User: What surface does this nanobody cover on its target, a metal ABC transporter ATPase from Burkholderiaceae?

Target, possibly a single domain: MGVGMQIAYLGFAGSAALEAEAGAQLVRLDRFRALISGCHLAIEALHTGNGRRAYDVRLDLITRGNELRPVQRCVGEDAKEAMCRAFTEAERALLALQNGQGKGTAATSPALEPGPHAHH

Starting nanobody: EVQLVESGGGLVQAGGSLRLSCAASGFTFSSYAMYWYRQAPGKQRVVVASINKGGKIAYSNSVKGRFTISRDNAKNTVYLQMNSLKPEDTAVYYCARFKPFGGPGSSHWGQGTQVTVSS

Predicted structure:
């Protein structure tokens, strides 16, 4: 079982399609399960001045050290697209966290080699 | 009807302590993760601490080591013990319930309790 998720829909009821998308996006975090144990996803419906609906997507990560780390919020008129961007920001934040953990020891260990970075 | 009612806020000097309580009703409290959020004047509401149904706890970095979240499932209550308070802890504190992924319902928030830390 991968990373667990808690989810909130604010200002609208959500949908089966949006829940399915959230589950698909959660899979992107599985490779970081050594760093995080769960996440909290909040999707809030916003009313724009032109009558169109926008969605504010926030993702808070729960690290294995039991720290709550917010990811930069993403806003858009397509909730699935904004969610995809939020998970992309989460991946960027987790890669930065992974690099910071390796950098902070100052001691070099071959066993601490991060995953392959080589490009083909 | 889901209700979350916070209490225990007030005015306290820097370095002091407060204990917040959130009384929950209208749902099976022991089945839900519970959260404390805060909203400082002019800022967005941000997460402070969480406790899941199994009692596993997480904190934001800004409060780790100073705040303690706990729950009492027999009393349907979640607590936030706040020690070594700083002026930047001044905010309205909200108790919240999220739902598990794939579950029914929506998030619920209490009305909030004001915490003011004077220097």
């Amino acid at each position: 079982m991968g990373v667990g998720m808690q989810i909130a829909y604010l200002g609208f009821a959500g949908s089966a399609a949006l829940e399915a998308e959230a589950g698909a996006q959660l899979v992107r975090l599985d490779r970081f399960r050594a760093l995080i144990s769960g996440c909290h996803l909040a999707i809030e419906a916003l009313h724009t001045g032109n009558g169109r609906r926008a969605y504010d997507v926030r993702l808070d990560l729960i690290t294995r050290g039991n720290e709550l780390r917010p990811v930069q919020r993403c806003v858009g008129e397509d909730a699935k697209e904004a969610m995809c961007r939020a998970f992309t920001e989460a991946e960027r934040a987790l890669l930065a966290l992974q690099n910071g953990q390796g950098k902070g020891t100052a001691a070099t260990s071959p066993a601490l080699e991060p995953g392959p970075h080589a490009h083909h | 009807e889901v209700q979350l009612v916070e209490s225990g806020g007030g005015l306290v000097q820097a370095g002091g302590s407060l204990r917040l309580s959130c009384a929950a009703s209208g749902f099976t409290f022991s089945s839900y993760a519970m959260y404390w959020y805060r909203q400082a004047p002019g800022k967005q509401r941000v997460v402070v601490a969480s406790i899941n149904k199994g009692g596993k706890i997480a904190y934001s970095n800004s409060v780790k080591g100073r705040f303690t979240i706990s729950r009492d499932n027999a009393k349907n209550t979640v607590y936030l013990q706040m020690n070594s308070l700083k002026p930047e802890d001044t905010a309205v504190y909200y108790c919240a319930r999220f739902k598990p992924f794939g579950g029914p319902g929506s998030s619920h928030w209490g009305q909030g309790t004001q915490v003011t830390v004077s220097s």

Model: It covers strands carrying target residues M5 to A8, H40, D60 and N66 to L68, plus a helix bearing E19, A22 and G23. CDR3 meets the first strand and the helix, while CDR2 lies along N66 to L68. Numbering is sequential in each chain, without an antibody scheme. All structures and binding effects here come from computation rather than experiment.

User: What does K99E+F101H do to the nanobody?

Model: Binder K99 forms a salt bridge with target E19, and F101 rests against M5, E19, A22 and G23. Their backbones pair with target I7 and M5, respectively. Predicted binding is weaker, so the start remains the baseline, the best design so far. The variant cannot be placed reliably. Repulsion from E19 and a more polar ring are both plausible causes.

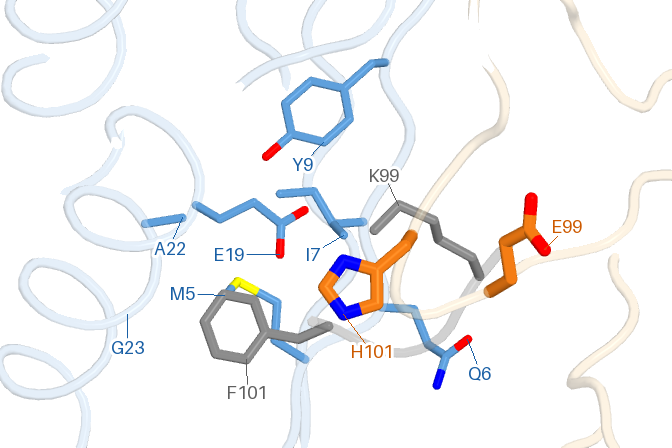
K99E+F101H overlaid on the earlier pose, with old side chains gray, new ones orange and target residues, including M5, I7 and E19, blue. Each close-up shows one of several predicted models, with close polar atoms joined by dashes; the text counts only contacts that most of the models share.

User: What about P100D?

Model: Binder P100 only grazes target M5 and Q6. The swap is expected to enhance affinity, and this variant becomes the baseline. D100 hydrogen-bonds to Q6, and binder Y37 gains a hydrogen bond to target D60. Aspartate probably offers the glutamine amide a partner that proline cannot.

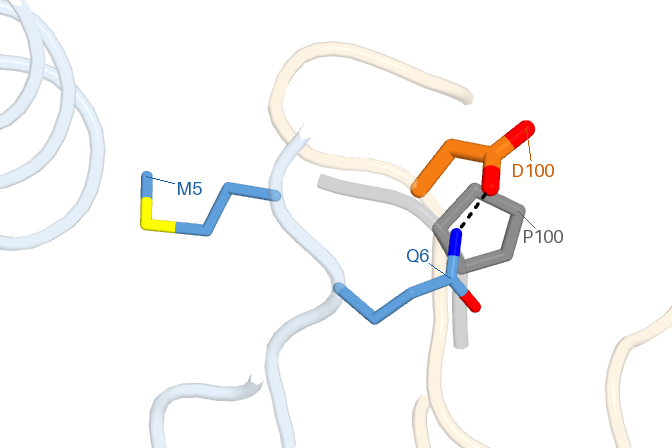
P100D beside target M5 and Q6.

User: And K99Y on that baseline?

Model: Binder K99 leans on target I7, besides its backbone bond there and its bridge to E19. Predicted binding is about the same, so lysine stays. Tyrosine loses the bridge but keeps both I7 interactions and reaches target Y9, while binder S107 and W109 rearrange their contacts. Aromatic packing may compensate for the lost charge pair.

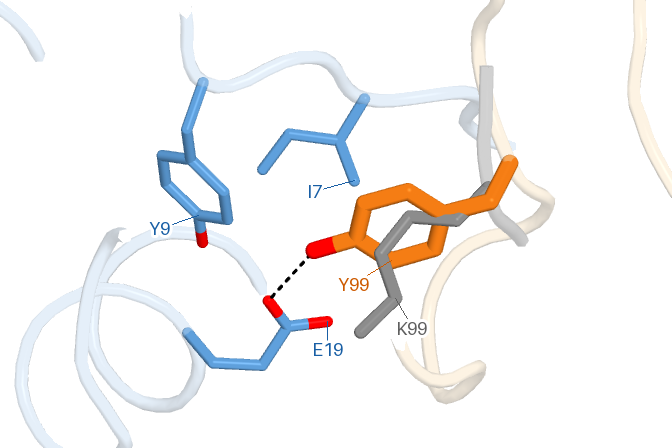
K99Y with target I7, Y9 and E19.

User: How does K99L compare?

Model: It replaces the same lysine, next to target I7 and E19. The modelled interface deteriorates sharply. Leucine keeps only the backbone bond, and binder S107 and W109 lose their hydrogen bonds to target Y9. It apparently supplies neither lysine's charge nor tyrosine's packing.

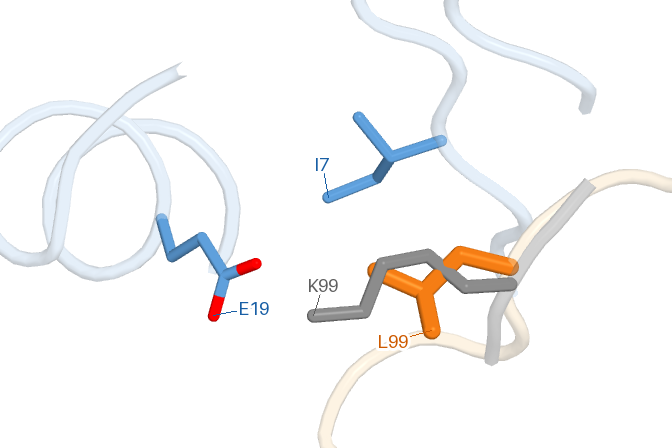
K99L with target I7 and E19.

User: What happens with K56S+S107P?

Model: Binder K56 brushes target S37 and N66, while S107 touches A8 and hydrogen-bonds to the Y9 backbone. The pair is computed to be unfavorable. S56 has no lasting contact, and P107 sits against target I7, A8 and Y9. Proline cannot donate a hydrogen bond, which may matter, but neither swap is isolated.

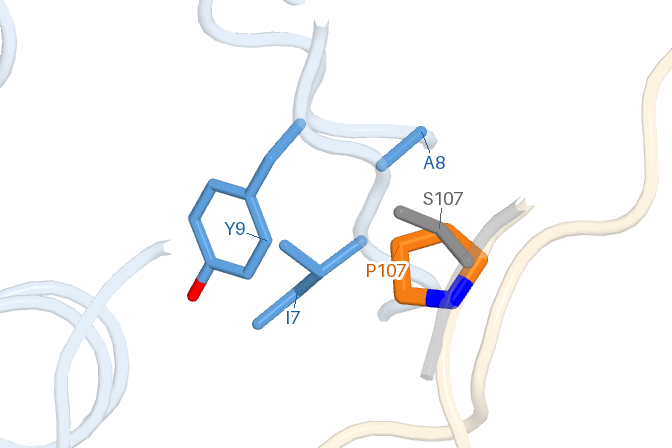
S107P alongside target I7, A8 and Y9.

User: And K56Q+F98E?

Model: Binder K56 is peripheral, whereas F98 nestles among target Q6, I7, A8, H40 and A42. This variant is expected to reduce affinity greatly. No dependable arrangement emerges, though putting a carboxylate on a largely nonpolar patch is a likely cost.

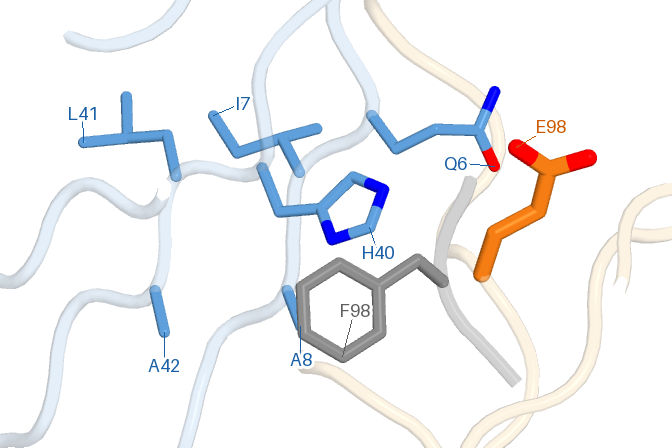
F98E overlaid on the earlier pose, near target Q6, I7, A8 and H40.

User: How does Y59D+S107P fare?

Model: The backbone of binder Y59 pairs with target N66 and L68, and S107 bonds to the Y9 backbone. Predicted binding is far weaker. D59 merely skims L68, and P107 touches I7 and A8 without serine's hydrogen bond. Aspartate is a poor strand former, so the variant may loosen two separate attachments.

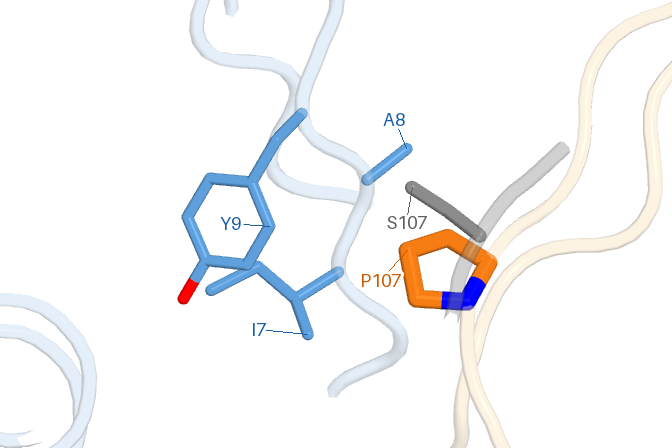
S107P near target I7, A8 and Y9.

User: What does K99S do?

Model: Binder K99 again starts with its contacts to target I7 and E19. The swap is predicted to be very harmful. Serine hydrogen-bonds to the I7 backbone but loses the packing and salt bridge, and binder Y37 and W109 also shed contacts. As with leucine, backbone bonding alone seems insufficient.

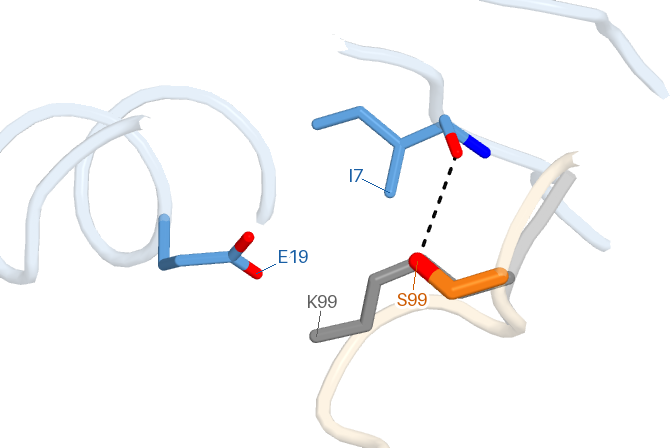
K99S with target I7 and E19.

User: What about S50Y?

Model: Binder S50, in CDR2, makes only glancing contact with target H40 and L68. The modelled interface deteriorates. Tyrosine does settle against target H40 and I62, so the contacts do not explain the result; crowding is one possibility.

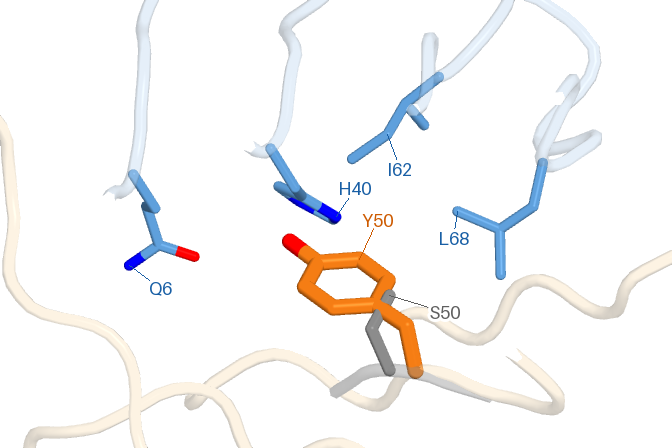
S50Y among target Q6, H40, I62 and L68.

User: And F98D+S107H?

Model: Binder F98 covers target Q6 to A8, H40 and A42, while S107 engages A8 and Y9. Together the swaps are computed to be strongly unfavorable. The binder's position becomes uncertain, as in the F98E variant. That suggests acid is poorly tolerated at 98, although both variants carry a second swap.

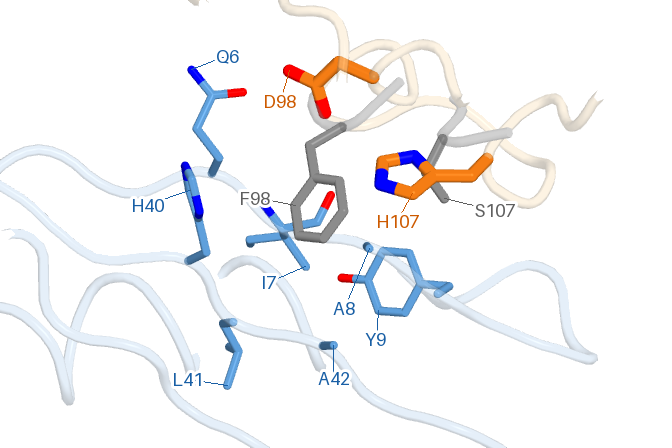
F98D+S107H with target Q6 to Y9 and H40 to A42.

User: What comes of F98V+F101Y?

Model: Binder F98 occupies that same patch, and F101 lies against target M5, A22 and G23. Predicted binding is stronger, so both swaps join D100 in the baseline. V98 touches just Q6 and I7. Y101 keeps the backbone bond to M5 and contacts M5, I7, E19 and G23. Binder Y37 and V47 shift from target D60 to H40, which loses its hydrogen bond to binder Y35. The smaller valine may let the framework settle differently, but neither swap can take sole credit.

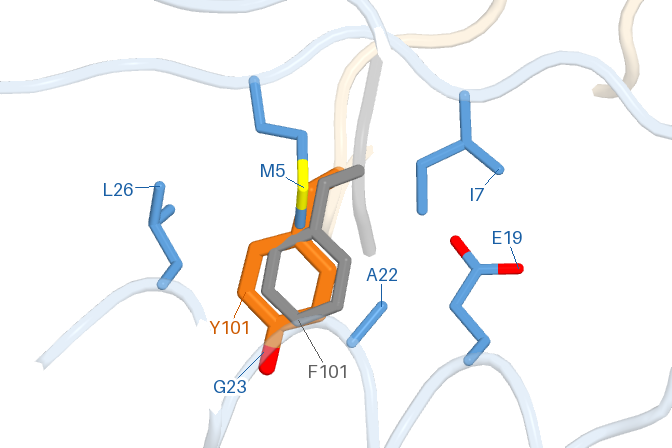
F101Y amid target M5, I7, E19, A22, G23 and L26.

User: From there, what about A58E+V98F?

Model: Binder A58 sits against target N66 and L68, and V98 against Q6 and I7. A large reduction in affinity is expected. E58 additionally reaches target I62 and F98 reaches A8, but binder Y37 and V47 let go of H40. That loss, or a charge beside nonpolar I62 and L68, could be responsible.

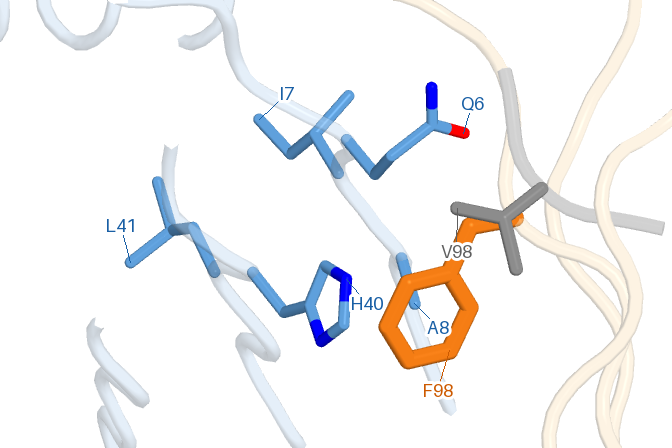
V98F beside target Q6, I7, A8, H40 and L41.

User: And Y59R+Y101L?

Model: Binder Y59 pairs with the backbone of target N66 and L68, while Y101 touches M5, I7, E19 and G23. The modelled interface improves, making this the baseline. R59 preserves the pairing, and L101 keeps its backbone bond while trading G23 for A22. Leucine may fit better between strand and helix, though arginine's share cannot be separated.

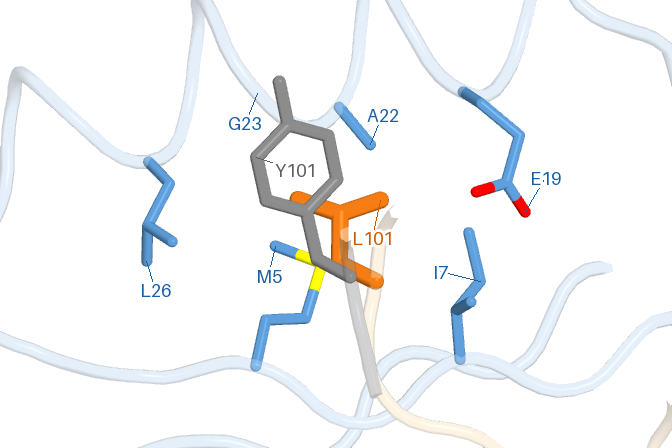
Y101L amid target M5, I7, E19, A22, G23 and L26.

User: How does D100N+S107Y do?

Model: Binder D100 hydrogen-bonds to target Q6, and S107 now bonds to the I7 backbone while touching A8. This variant is predicted to be very harmful. N100 retains the Q6 bond, but Y107 contacts A8 and L10 without bonding to I7. Binder V98 also loses target I7, G102 loses E19, and W109 loses A8. The bulky ring may displace CDR3, though the lost charge could contribute.

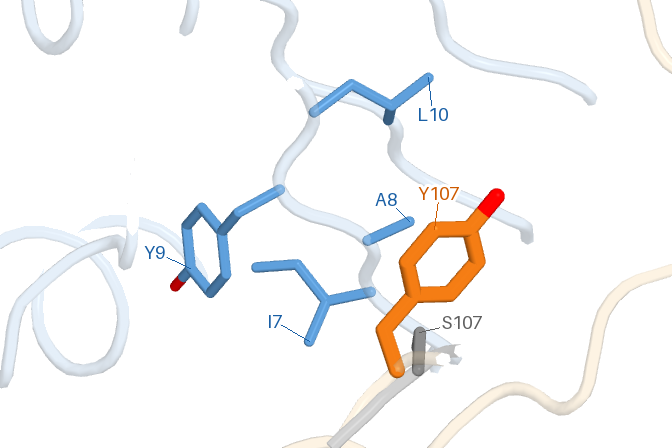
S107Y along target I7 to L10.

User: What about Y35S+S107F?

Model: Binder Y35, in CDR1, hydrogen-bonds to target Q6 and presses against Q6 and H40, while S107 holds I7 and A8. Binding is predicted to weaken. S35 has no stable partner, and F107 meets A8 and L10. Despite new framework contacts, binder V98, D100 and G102 each lose an interaction. A ring at 107 may again disturb CDR3, alongside any cost of removing Y35.

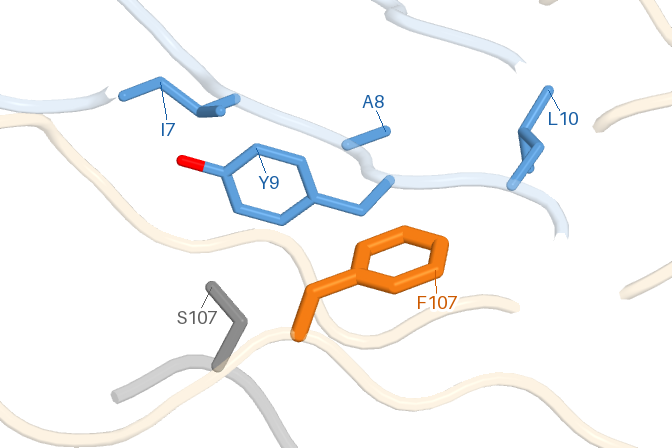
S107F along target I7 to L10.

User: And Y35K+R59S?

Model: Binder Y35 engages target Q6 and H40, and R59 pairs with N66 and L68. The combination is computed to be highly unfavorable. S59 keeps the pairing. K35 hydrogen-bonds to H40 but abandons Q6, and binder Y37 and V47 lose H40. Disruption of that cluster seems a likely cause, though the swaps are not separated.

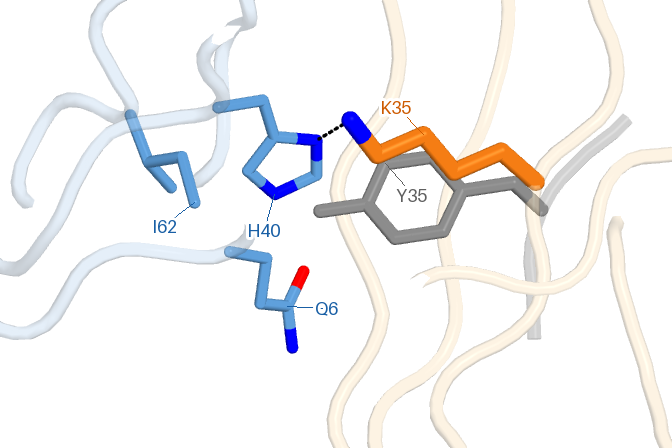
Y35K near target Q6, H40 and I62.

User: Which design comes out best overall?

Model: The baseline carrying Y59R+F98V+P100D+F101L relative to the start, with far stronger predicted binding.

Its sequence: EVQLVESGGGLVQAGGSLRLSCAASGFTFSSYAMYWYRQAPGKQRVVVASINKGGKIARSNSVKGRFTISRDNAKNTVYLQMNSLKPEDTAVYYCARVKDLGGPGSSHWGQGTQVTVSS

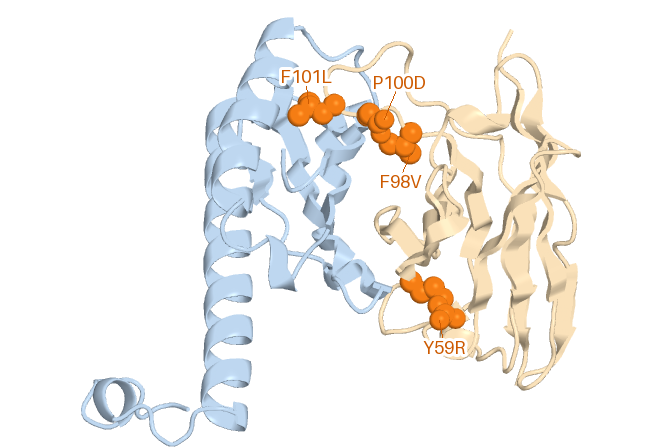
The whole final complex, with the target pale blue, the binder pale orange and side chains that differ from the start as orange spheres.

User: What does this target want from a binder?

Model: The predictions favor backbone pairing at two sites: binder 99 and 101 with target I7 and M5, and binder 59 with target N66 and L68. Arginine, tyrosine and serine all maintain the pairing at 59, with arginine in the best design.

In CDR3, they favor lysine at 99 to reach target E19, with tyrosine about equal, and aspartate at 100 for target Q6. The best design has nonpolar valine at 98 and leucine at 101, though each arrives with another swap. It retains a small hydrogen-bond donor, serine, at 107, alanine at 58, and binder Y35, Y37 and V47 around target H40.

Single swaps argue against leucine or serine at 99 and tyrosine at 50. Less directly, paired swaps argue against acids at 58, 59, 98 or 99, proline or aromatic rings at 107, and serine or lysine at 35. Extra contacts alone do not ensure stronger predicted binding.